# Editing an antibody Fv against an anti-sigma factor antagonist

The target is an anti-sigma factor antagonist from Planctomycetota.

Target sequence: MPKRRRDVEFKEQKVGAVLVLRPEGPLKADSAEDLKNRMTQAMGESLGRCVLDASAIQFIDSRGLETLLEINEAVAQTGHLLKLCGANETVREVLDLTQLAAQFEQFPDVSSAVRSFL

Starting Fv, with heavy (H:) and light (L:) chains each numbered sequentially: VH: QVQLQESGPGLVKPSETLSLTCTVSGGSINRGQFSWVRQPPGKGLEWIGYIVVLEITRYNPSLKSRLTISVDMSKSQFSLTLSSATAADTAVYYCARAEGEELGGVLLYWGQGTLVTVSS VL: DIVMTQSPLSLPVTPGEPASISCRSSQSLLLSQGKNFLAWYLQKPGQSPQLLIYLASNRLSGVPDRFSGSGSGTDFTLKISRVEAEDVGVYYCMQNYQFPATFGQGTRLEIK

Co-folded model of the target and the binder:
Amino acid sequence: MPKRRRDVEFKEQKVGAVLVLRPEGPLKADSAEDLKNRMTQAMGESLGRCVLDASAIQFIDSRGLETLLEINEAVAQTGHLLKLCGANETVREVLDLTQLAAQFEQFPDVSSAVRSFL
Amino acid sequence: QVQLQESGPGLVKPSETLSLTCTVSGGSINRGQFSWVRQPPGKGLEWIGYIVVLEITRYNPSLKSRLTISVDMSKSQFSLTLSSATAADTAVYYCARAEGEELGGVLLYWGQGTLVTVSS
Amino acid sequence: DIVMTQSPLSLPVTPGEPASISCRSSQSLLLSQGKNFLAWYLQKPGQSPQLLIYLASNRLSGVPDRFSGSGSGTDFTLKISRVEAEDVGVYYCMQNYQFPATFGQGTRLEIK
């Protein structure tokens, strides 16, 4: 069986009714599929009250970004947009270069993202 | 100032591929989000898809199976192909560029539009 | 897809009089940070659309101050305080909250 070194690991926590998901590792083809699957579950469990904590994502490639867009579309059907927090300079630069930043609600940290549901 | 100009054939036969090119000047094509929008005669506007610098594309689900948007950085152009054209694809086609987060990602810069008629 | 519904679809106006155009979305366009992802465009006869209002209420630089946008959530209004001949055309609201972006049916403003 292949090693799982390239797979993203996930840390999860609940803050009130909000589920915070923190992938750890780069967001690219293999890890993007895992993230999409977990986010789909999380949306059902939290009735759309989810936060993606990007603070442990080192970089994102084109497949990873496409997956975030797909996740955002699914979240939008619950009446919310994907809430993204903690993105590093590399991830923020990709969003700027692509002019996709406006498609996400971005926050500096988990606390501010969670408070935005109030 | 960013300027966009559509080009391509004005007449397409049914079942053939509709192809258009947008030439971008006065700004860089290696950054930003570039869209195609169409307007059937006498009707409203339909956003059909976009491409961004990493060659990520998003397509209106109604057209996704027939639609390809691509970019040629060396020519400062992006292109649209829509296969298996029908009379329902007759429209004025616009290319447009989205503006950044301050404006909410709206389509700010538009080409002048080009009419494509799908007719035998 | 979010459905955008405009009324009226035809709006004849006497020059100098006010005009009001309504836009309703099938779901809220309001983000938690207070922004409404709603834009207004004018398409003058024979021209491509031009942006007038972004984020529901902000006039684009160069747009006359007789244009104003208001509303939140699902109900939005574009007002022209004093219609001029150059305002003739079709007005579209557009949501950019959710992919794909969608437009209202258009309101044709004409001078009577």

Every structure and outcome here is a computational prediction, and none has been measured in a laboratory.

## The heavy-chain loops and the target's helices

After H:Arg58→Leu, the binder is predicted to hold the target more loosely than the starting design, our initial reference. In CDR-H2, the arginine lies against target Leu69 and forms a salt bridge with Glu73. Leucine offers a nonpolar surface but no charge, so the missing salt bridge is a likely cause, although the variant cannot be placed reliably.

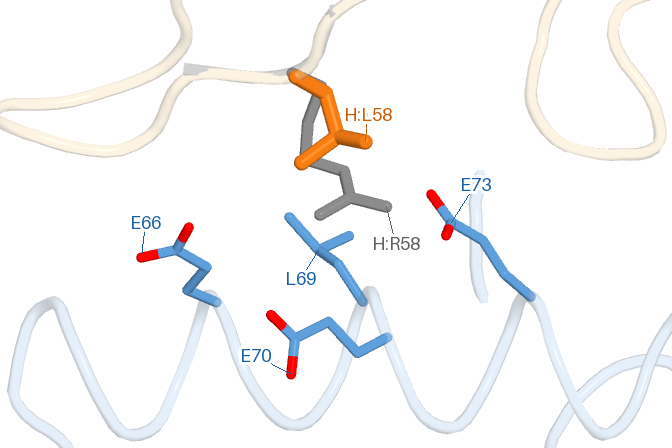
H:Arg58→Leu is overlaid on the reference pose near target Glu66, Leu69 and Glu73, with the old side chain gray, the new one orange and the target blue. Throughout, dashed lines are the polar contacts of just the one model drawn; the description keeps to bonds found in a majority of the models.

The H:Gly32→Thr variant shows poorer predicted binding than the reference. This CDR-H1 glycine makes a backbone-to-backbone hydrogen bond with target Leu97. No dependable pose emerges with threonine, whose branched side chain may crowd the contact or restrict the loop's shape.

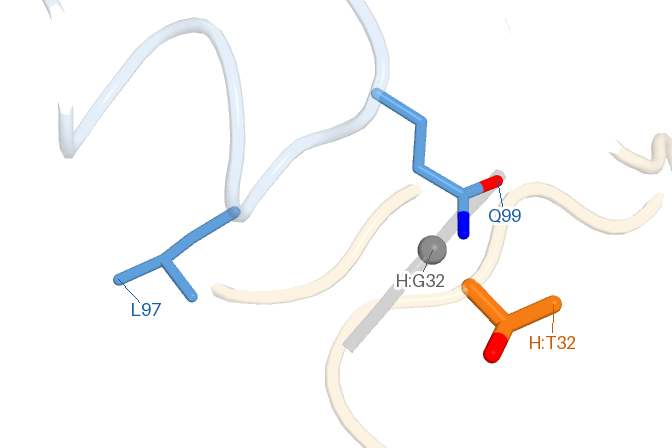
H:Gly32→Thr is shown beside target Leu97 and Gln99.

If we introduce H:Arg31→Leu and H:Glu101→Asp, we see looser binding in the prediction. The CDR-H1 arginine pairs with target Asp96 and rests on Leu97, while the CDR-H3 glutamate touches target Ala101. Leucine cannot form that salt bridge and aspartate has a shorter reach, but the new pose is uncertain and either edit could be responsible.

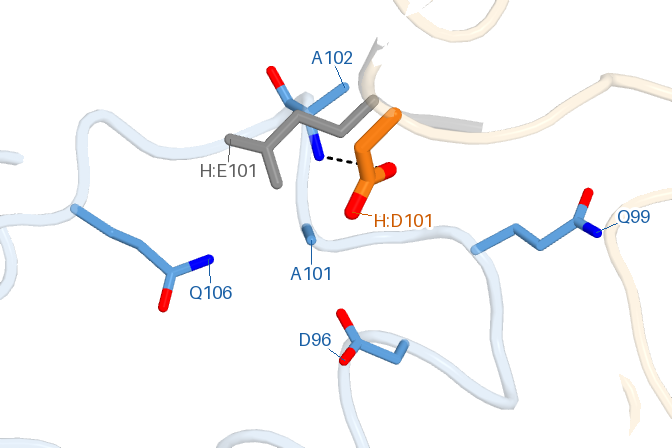
H:Glu101→Asp is shown near target Gln99, Ala101 and Ala102.

## CDR-L3 and CDR-H2

Incorporating L:Phe99→Tyr is predicted to boost affinity greatly, and this design becomes the reference. Either ring in CDR-L3 sits against target Glu73, and the added hydroxyl shows no hydrogen bond to the target. The new contact appears elsewhere, as H:Arg58 gains a salt bridge with target Glu66. A more polar ring may suit this acidic surface and help the arginine settle against it.

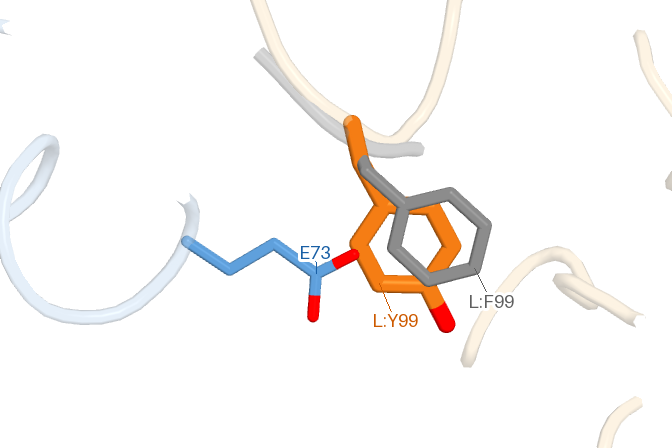
L:Phe99→Tyr is shown with target Glu73.

After H:Val52→Thr, the modelled binder holds the target more tightly than the reference does, and the edit is carried forward. Threonine has nearly the shape of valine and keeps this CDR-H2 position against target Thr98 and Leu100. Nearby, H:Ile56 loses contact with target Ser62 and Glu66, so the contacts do not explain the gain.

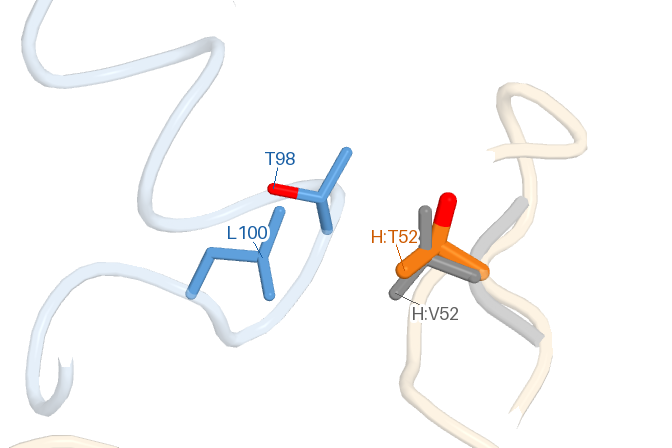
H:Val52→Thr is shown with target Thr98 and Leu100.

## Around target Gln99

The H:Gln33→Glu variant shows much poorer predicted binding. In CDR-H1, the glutamine side chain hydrogen-bonds to the backbone of target Gln99. Glutamate is similar in size, but it is negatively charged and cannot donate a hydrogen bond. The site probably needs the neutral amide, though there is no reliable pose to confirm this.

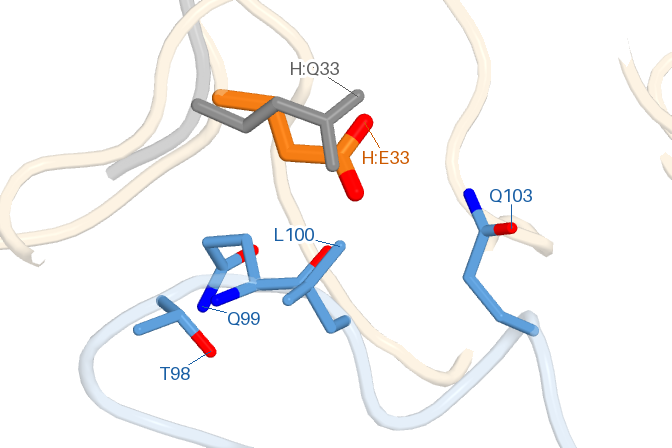
H:Gln33→Glu is overlaid on the reference pose near target Thr98, Gln99, Leu100 and Gln103.

If we introduce H:Gly105→Ala, computed binding stays about steady, and the reference keeps its glycine. This CDR-H3 position only grazes target Ala102, and alanine merely brushes Gln99 as well. The extra methyl group seems too peripheral to matter.

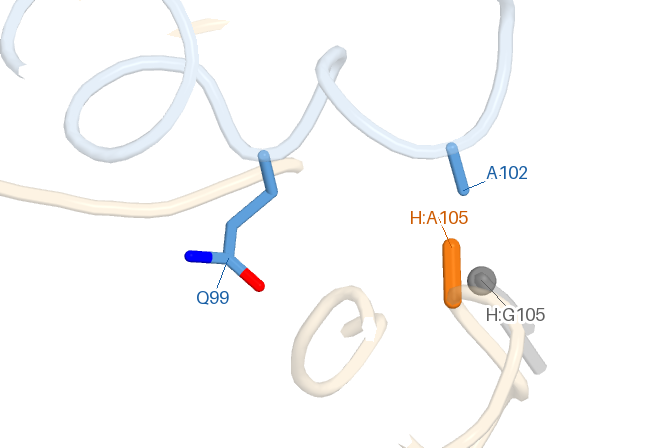
H:Gly105→Ala is shown near target Gln99 and Ala102.

Incorporating H:Gly32→Asn is expected to reduce affinity. The backbone hydrogen bond to target Leu97 survives, and H:Gln33 and H:Val53 gain packing against target Gln99 and Thr98, respectively. However, L:Ser32 loses its hydrogen bond to target Lys83. Since threonine also fares worse, a side chain here may disturb how the binder sits, even when the local bond holds.

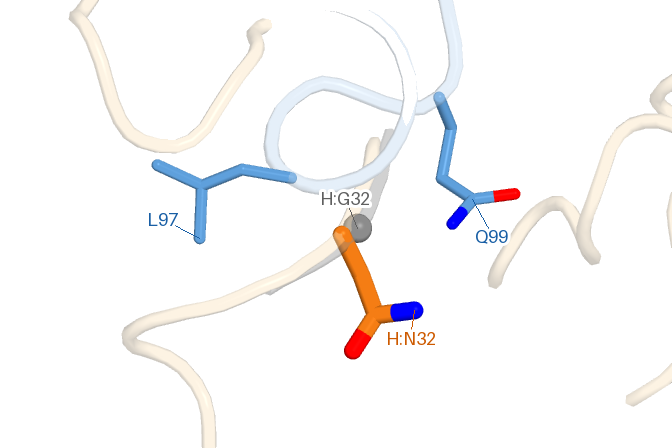
H:Gly32→Asn is shown beside target Leu97 and Gln99.

## CDR-H2, CDR-L1 and the helical face

After H:Arg58→Asn and L:Phe37→Tyr, the binder is predicted to hold the target far more loosely. In the reference, the arginine bridges target Glu66 and Glu73, and the CDR-L1 phenylalanine rests on target Ala102. Short, neutral asparagine cannot replace those charge pairs. The variant has no trustworthy pose, however, and the tyrosine's share in the loss is unknown.

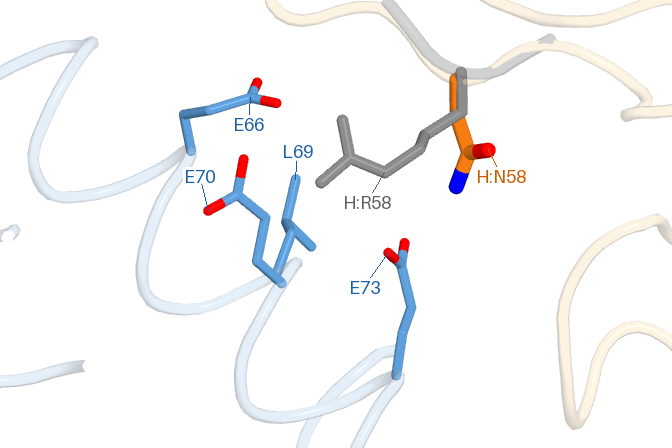
H:Arg58→Asn is overlaid on the reference pose near target Glu66, Leu69 and Glu73.

The variant with H:Thr52→Phe and H:Arg58→Tyr shows much poorer computed binding. Phenylalanine may be too bulky for the space beside target Thr98 and Leu100, which accepts valine or threonine. Tyrosine, meanwhile, removes the positive charge facing the target's glutamates. Either could contribute, and the new contacts remain unresolved.

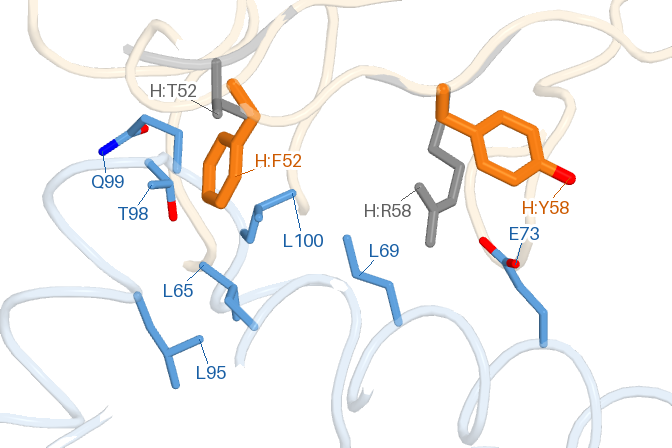
H:Thr52→Phe and H:Arg58→Tyr are overlaid on the reference pose near target Leu69, Glu73, Thr98 and Leu100.

## CDR-H3 and the target's strands

If we introduce H:Ala98→Ser and H:Glu99→Asn, the prediction is much looser binding. Both original CDR-H3 residues make only glancing contact with target Gln99, which does not account for so large a loss. The pair may alter the loop's conformation, but the variant cannot be positioned with confidence.

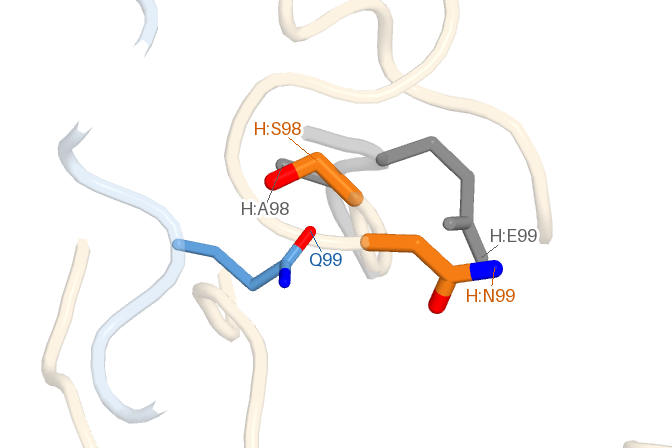
H:Ala98→Ser and H:Glu99→Asn are overlaid on the reference pose near target Gln99.

Incorporating H:Glu99→Gly and L:Leu31→Thr is predicted to boost affinity, and both edits enter the reference. H:Gly99 takes over from H:Gly100 in making a backbone hydrogen bond to target Gln99. The backbone of H:Gln33 also gains a bond to that residue, and H:Glu101 now reaches target Ala102. In CDR-L1, threonine keeps the contact with target Glu105 but gives up Leu81. Glycine's flexibility may let CDR-H3 fit more closely, though neither edit is tested alone.

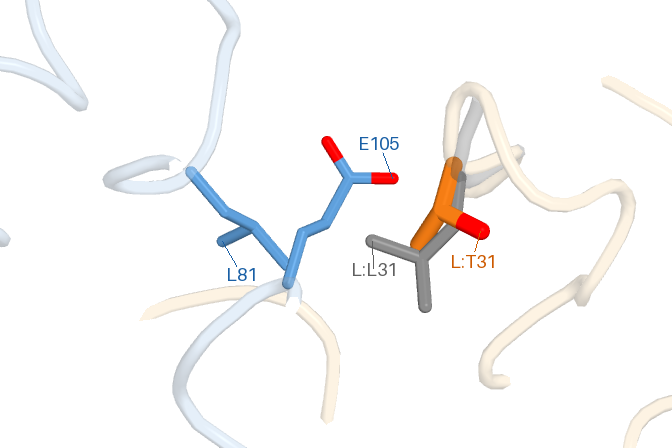
L:Leu31→Thr is shown with target Leu81 and Glu105.

After H:Tyr50→Arg and L:Ser32→Ala, the modelled binder holds the target far more loosely than the new reference does. The CDR-H2 tyrosine lies against target Leu100 and hydrogen-bonds to Gln103, whereas arginine only skims Leu69 and Leu100. In CDR-L1, alanine retains the backbone bond to target Glu105 but loses serine's side-chain bonds to Lys83 and Glu105 and its contact with Ser116.

The disturbance spreads: despite some new packing elsewhere, H:Arg58 loses its salt bridge to target Glu66, H:Gly99 its bond to target Gln99, and H:Glu101 its contact with target Ala102. Both edits remove a hydrogen-bonding hydroxyl, so both plausibly contribute.

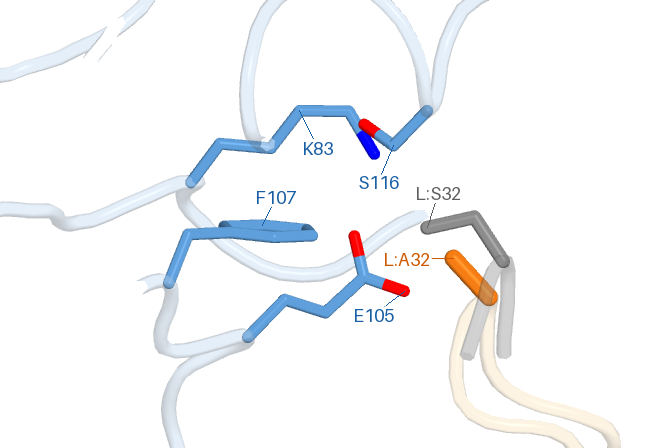
L:Ser32→Ala is shown with target Lys83, Glu105, Phe107 and Ser116.

The variant with H:Gly99→His and L:Ser32→Gly shows much poorer predicted binding. Histidine adds bulk where the CDR-H3 backbone meets target Gln99, and glycine removes the hydroxyl that links CDR-L1 to the target's strand residues Lys83 and Glu105. No reliable pose results, and the two effects cannot be separated.

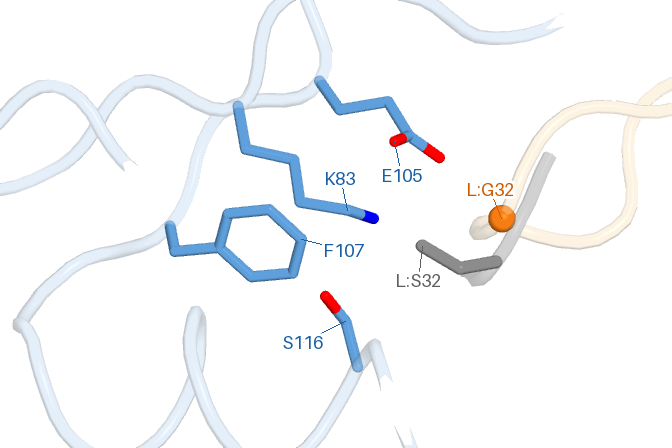
L:Ser32→Gly is shown with target Lys83, Glu105, Phe107 and Ser116.

## The ends of CDR-H2

If we introduce H:Tyr50→Val and H:Glu101→Ile, we see much looser computed binding. The original residues engage target Leu100, Ala101, Ala102 and Gln103, but neither replacement keeps a consistent contact. The binder shifts, and H:Arg31, H:Gly99 and L:Gln33 lose hydrogen bonds to target Asp96, Gln99 and Glu105, respectively. One or both original side chains probably help set the binder's orientation.

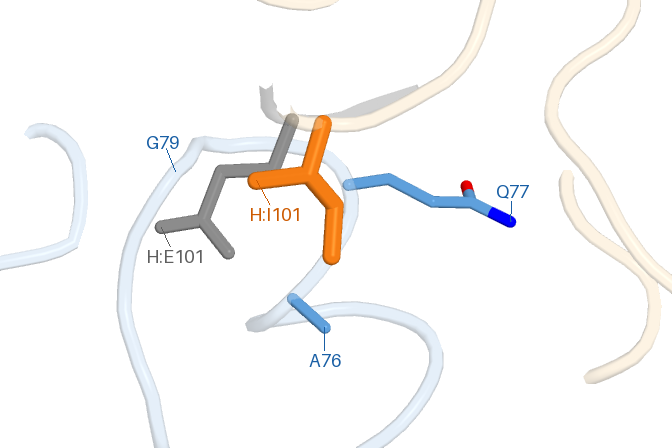
H:Glu101→Ile is shown near target Ala76, Gln77 and Gly79, with the reference binder overlaid on the new pose.

Incorporating H:Arg58→Ser is expected to reduce affinity, so the reference stands. Arginine spans target Glu66, Leu69 and Glu73, whereas serine makes no lasting contact. H:Ile56 regains target Ser62 and Glu66, and L:Tyr99 trades target Glu73 for Gln103, but this repacking apparently cannot replace the salt bridges. Like the leucine result, this suggests a need for reach and positive charge.

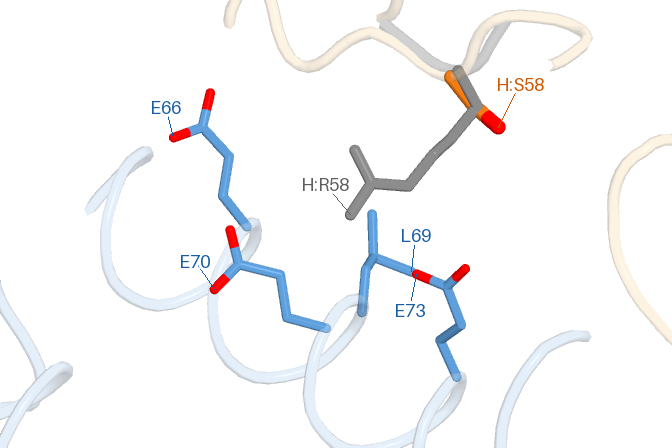
H:Arg58→Ser is shown with target Glu66, Leu69, Glu70 and Glu73.

## The interface as a whole

The best design combines L:Phe99→Tyr, H:Val52→Thr, H:Glu99→Gly and L:Leu31→Thr. Its interface is confidently modelled, and it is predicted to bind far better than the starting Fv.

Final sequence: VH: QVQLQESGPGLVKPSETLSLTCTVSGGSINRGQFSWVRQPPGKGLEWIGYITVLEITRYNPSLKSRLTISVDMSKSQFSLTLSSATAADTAVYYCARAGGEELGGVLLYWGQGTLVTVSS VL: DIVMTQSPLSLPVTPGEPASISCRSSQSLLTSQGKNFLAWYLQKPGQSPQLLIYLASNRLSGVPDRFSGSGSGTDFTLKISRVEAEDVGVYYCMQNYQYPATFGQGTRLEIK

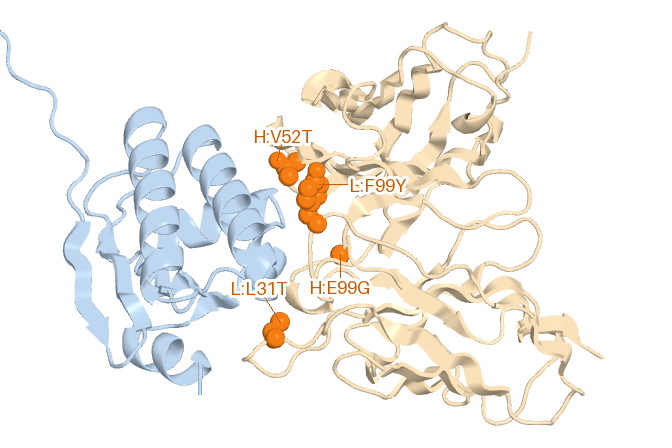
The final complex is shown with the target pale blue, the binder pale orange and the side chains that differ from the start as orange spheres.

At the target's acidic helix, the predictions favor a long, positive side chain at H:58 to pair with Glu66 and Glu73. Every design that replaces this arginine fares worse. They also strongly prefer tyrosine to phenylalanine at L:99, against target Glu73.

Along target Asp96 to Gln103, they favor a close fit rich in hydrogen bonds, with glycine at H:32, a neutral amide at H:33 and a compact threonine at H:52. Paired edits also support keeping H:Arg31 for its salt bridge, H:Tyr50 for its ring and hydroxyl, and H:Ala98, H:Gly99 and H:Glu101 in CDR-H3, although their individual roles are less certain. The same caution applies at the target's strands, where the small hydroxyl side chain of L:Ser32 bonds to Lys83 and Glu105.

The predictions argue against removing the charge at H:58, adding a side chain at H:32 or placing an acid at H:33. More tentatively, they argue against bulk at H:52 or H:99 and against losing the hydroxyls of H:Tyr50 and L:Ser32.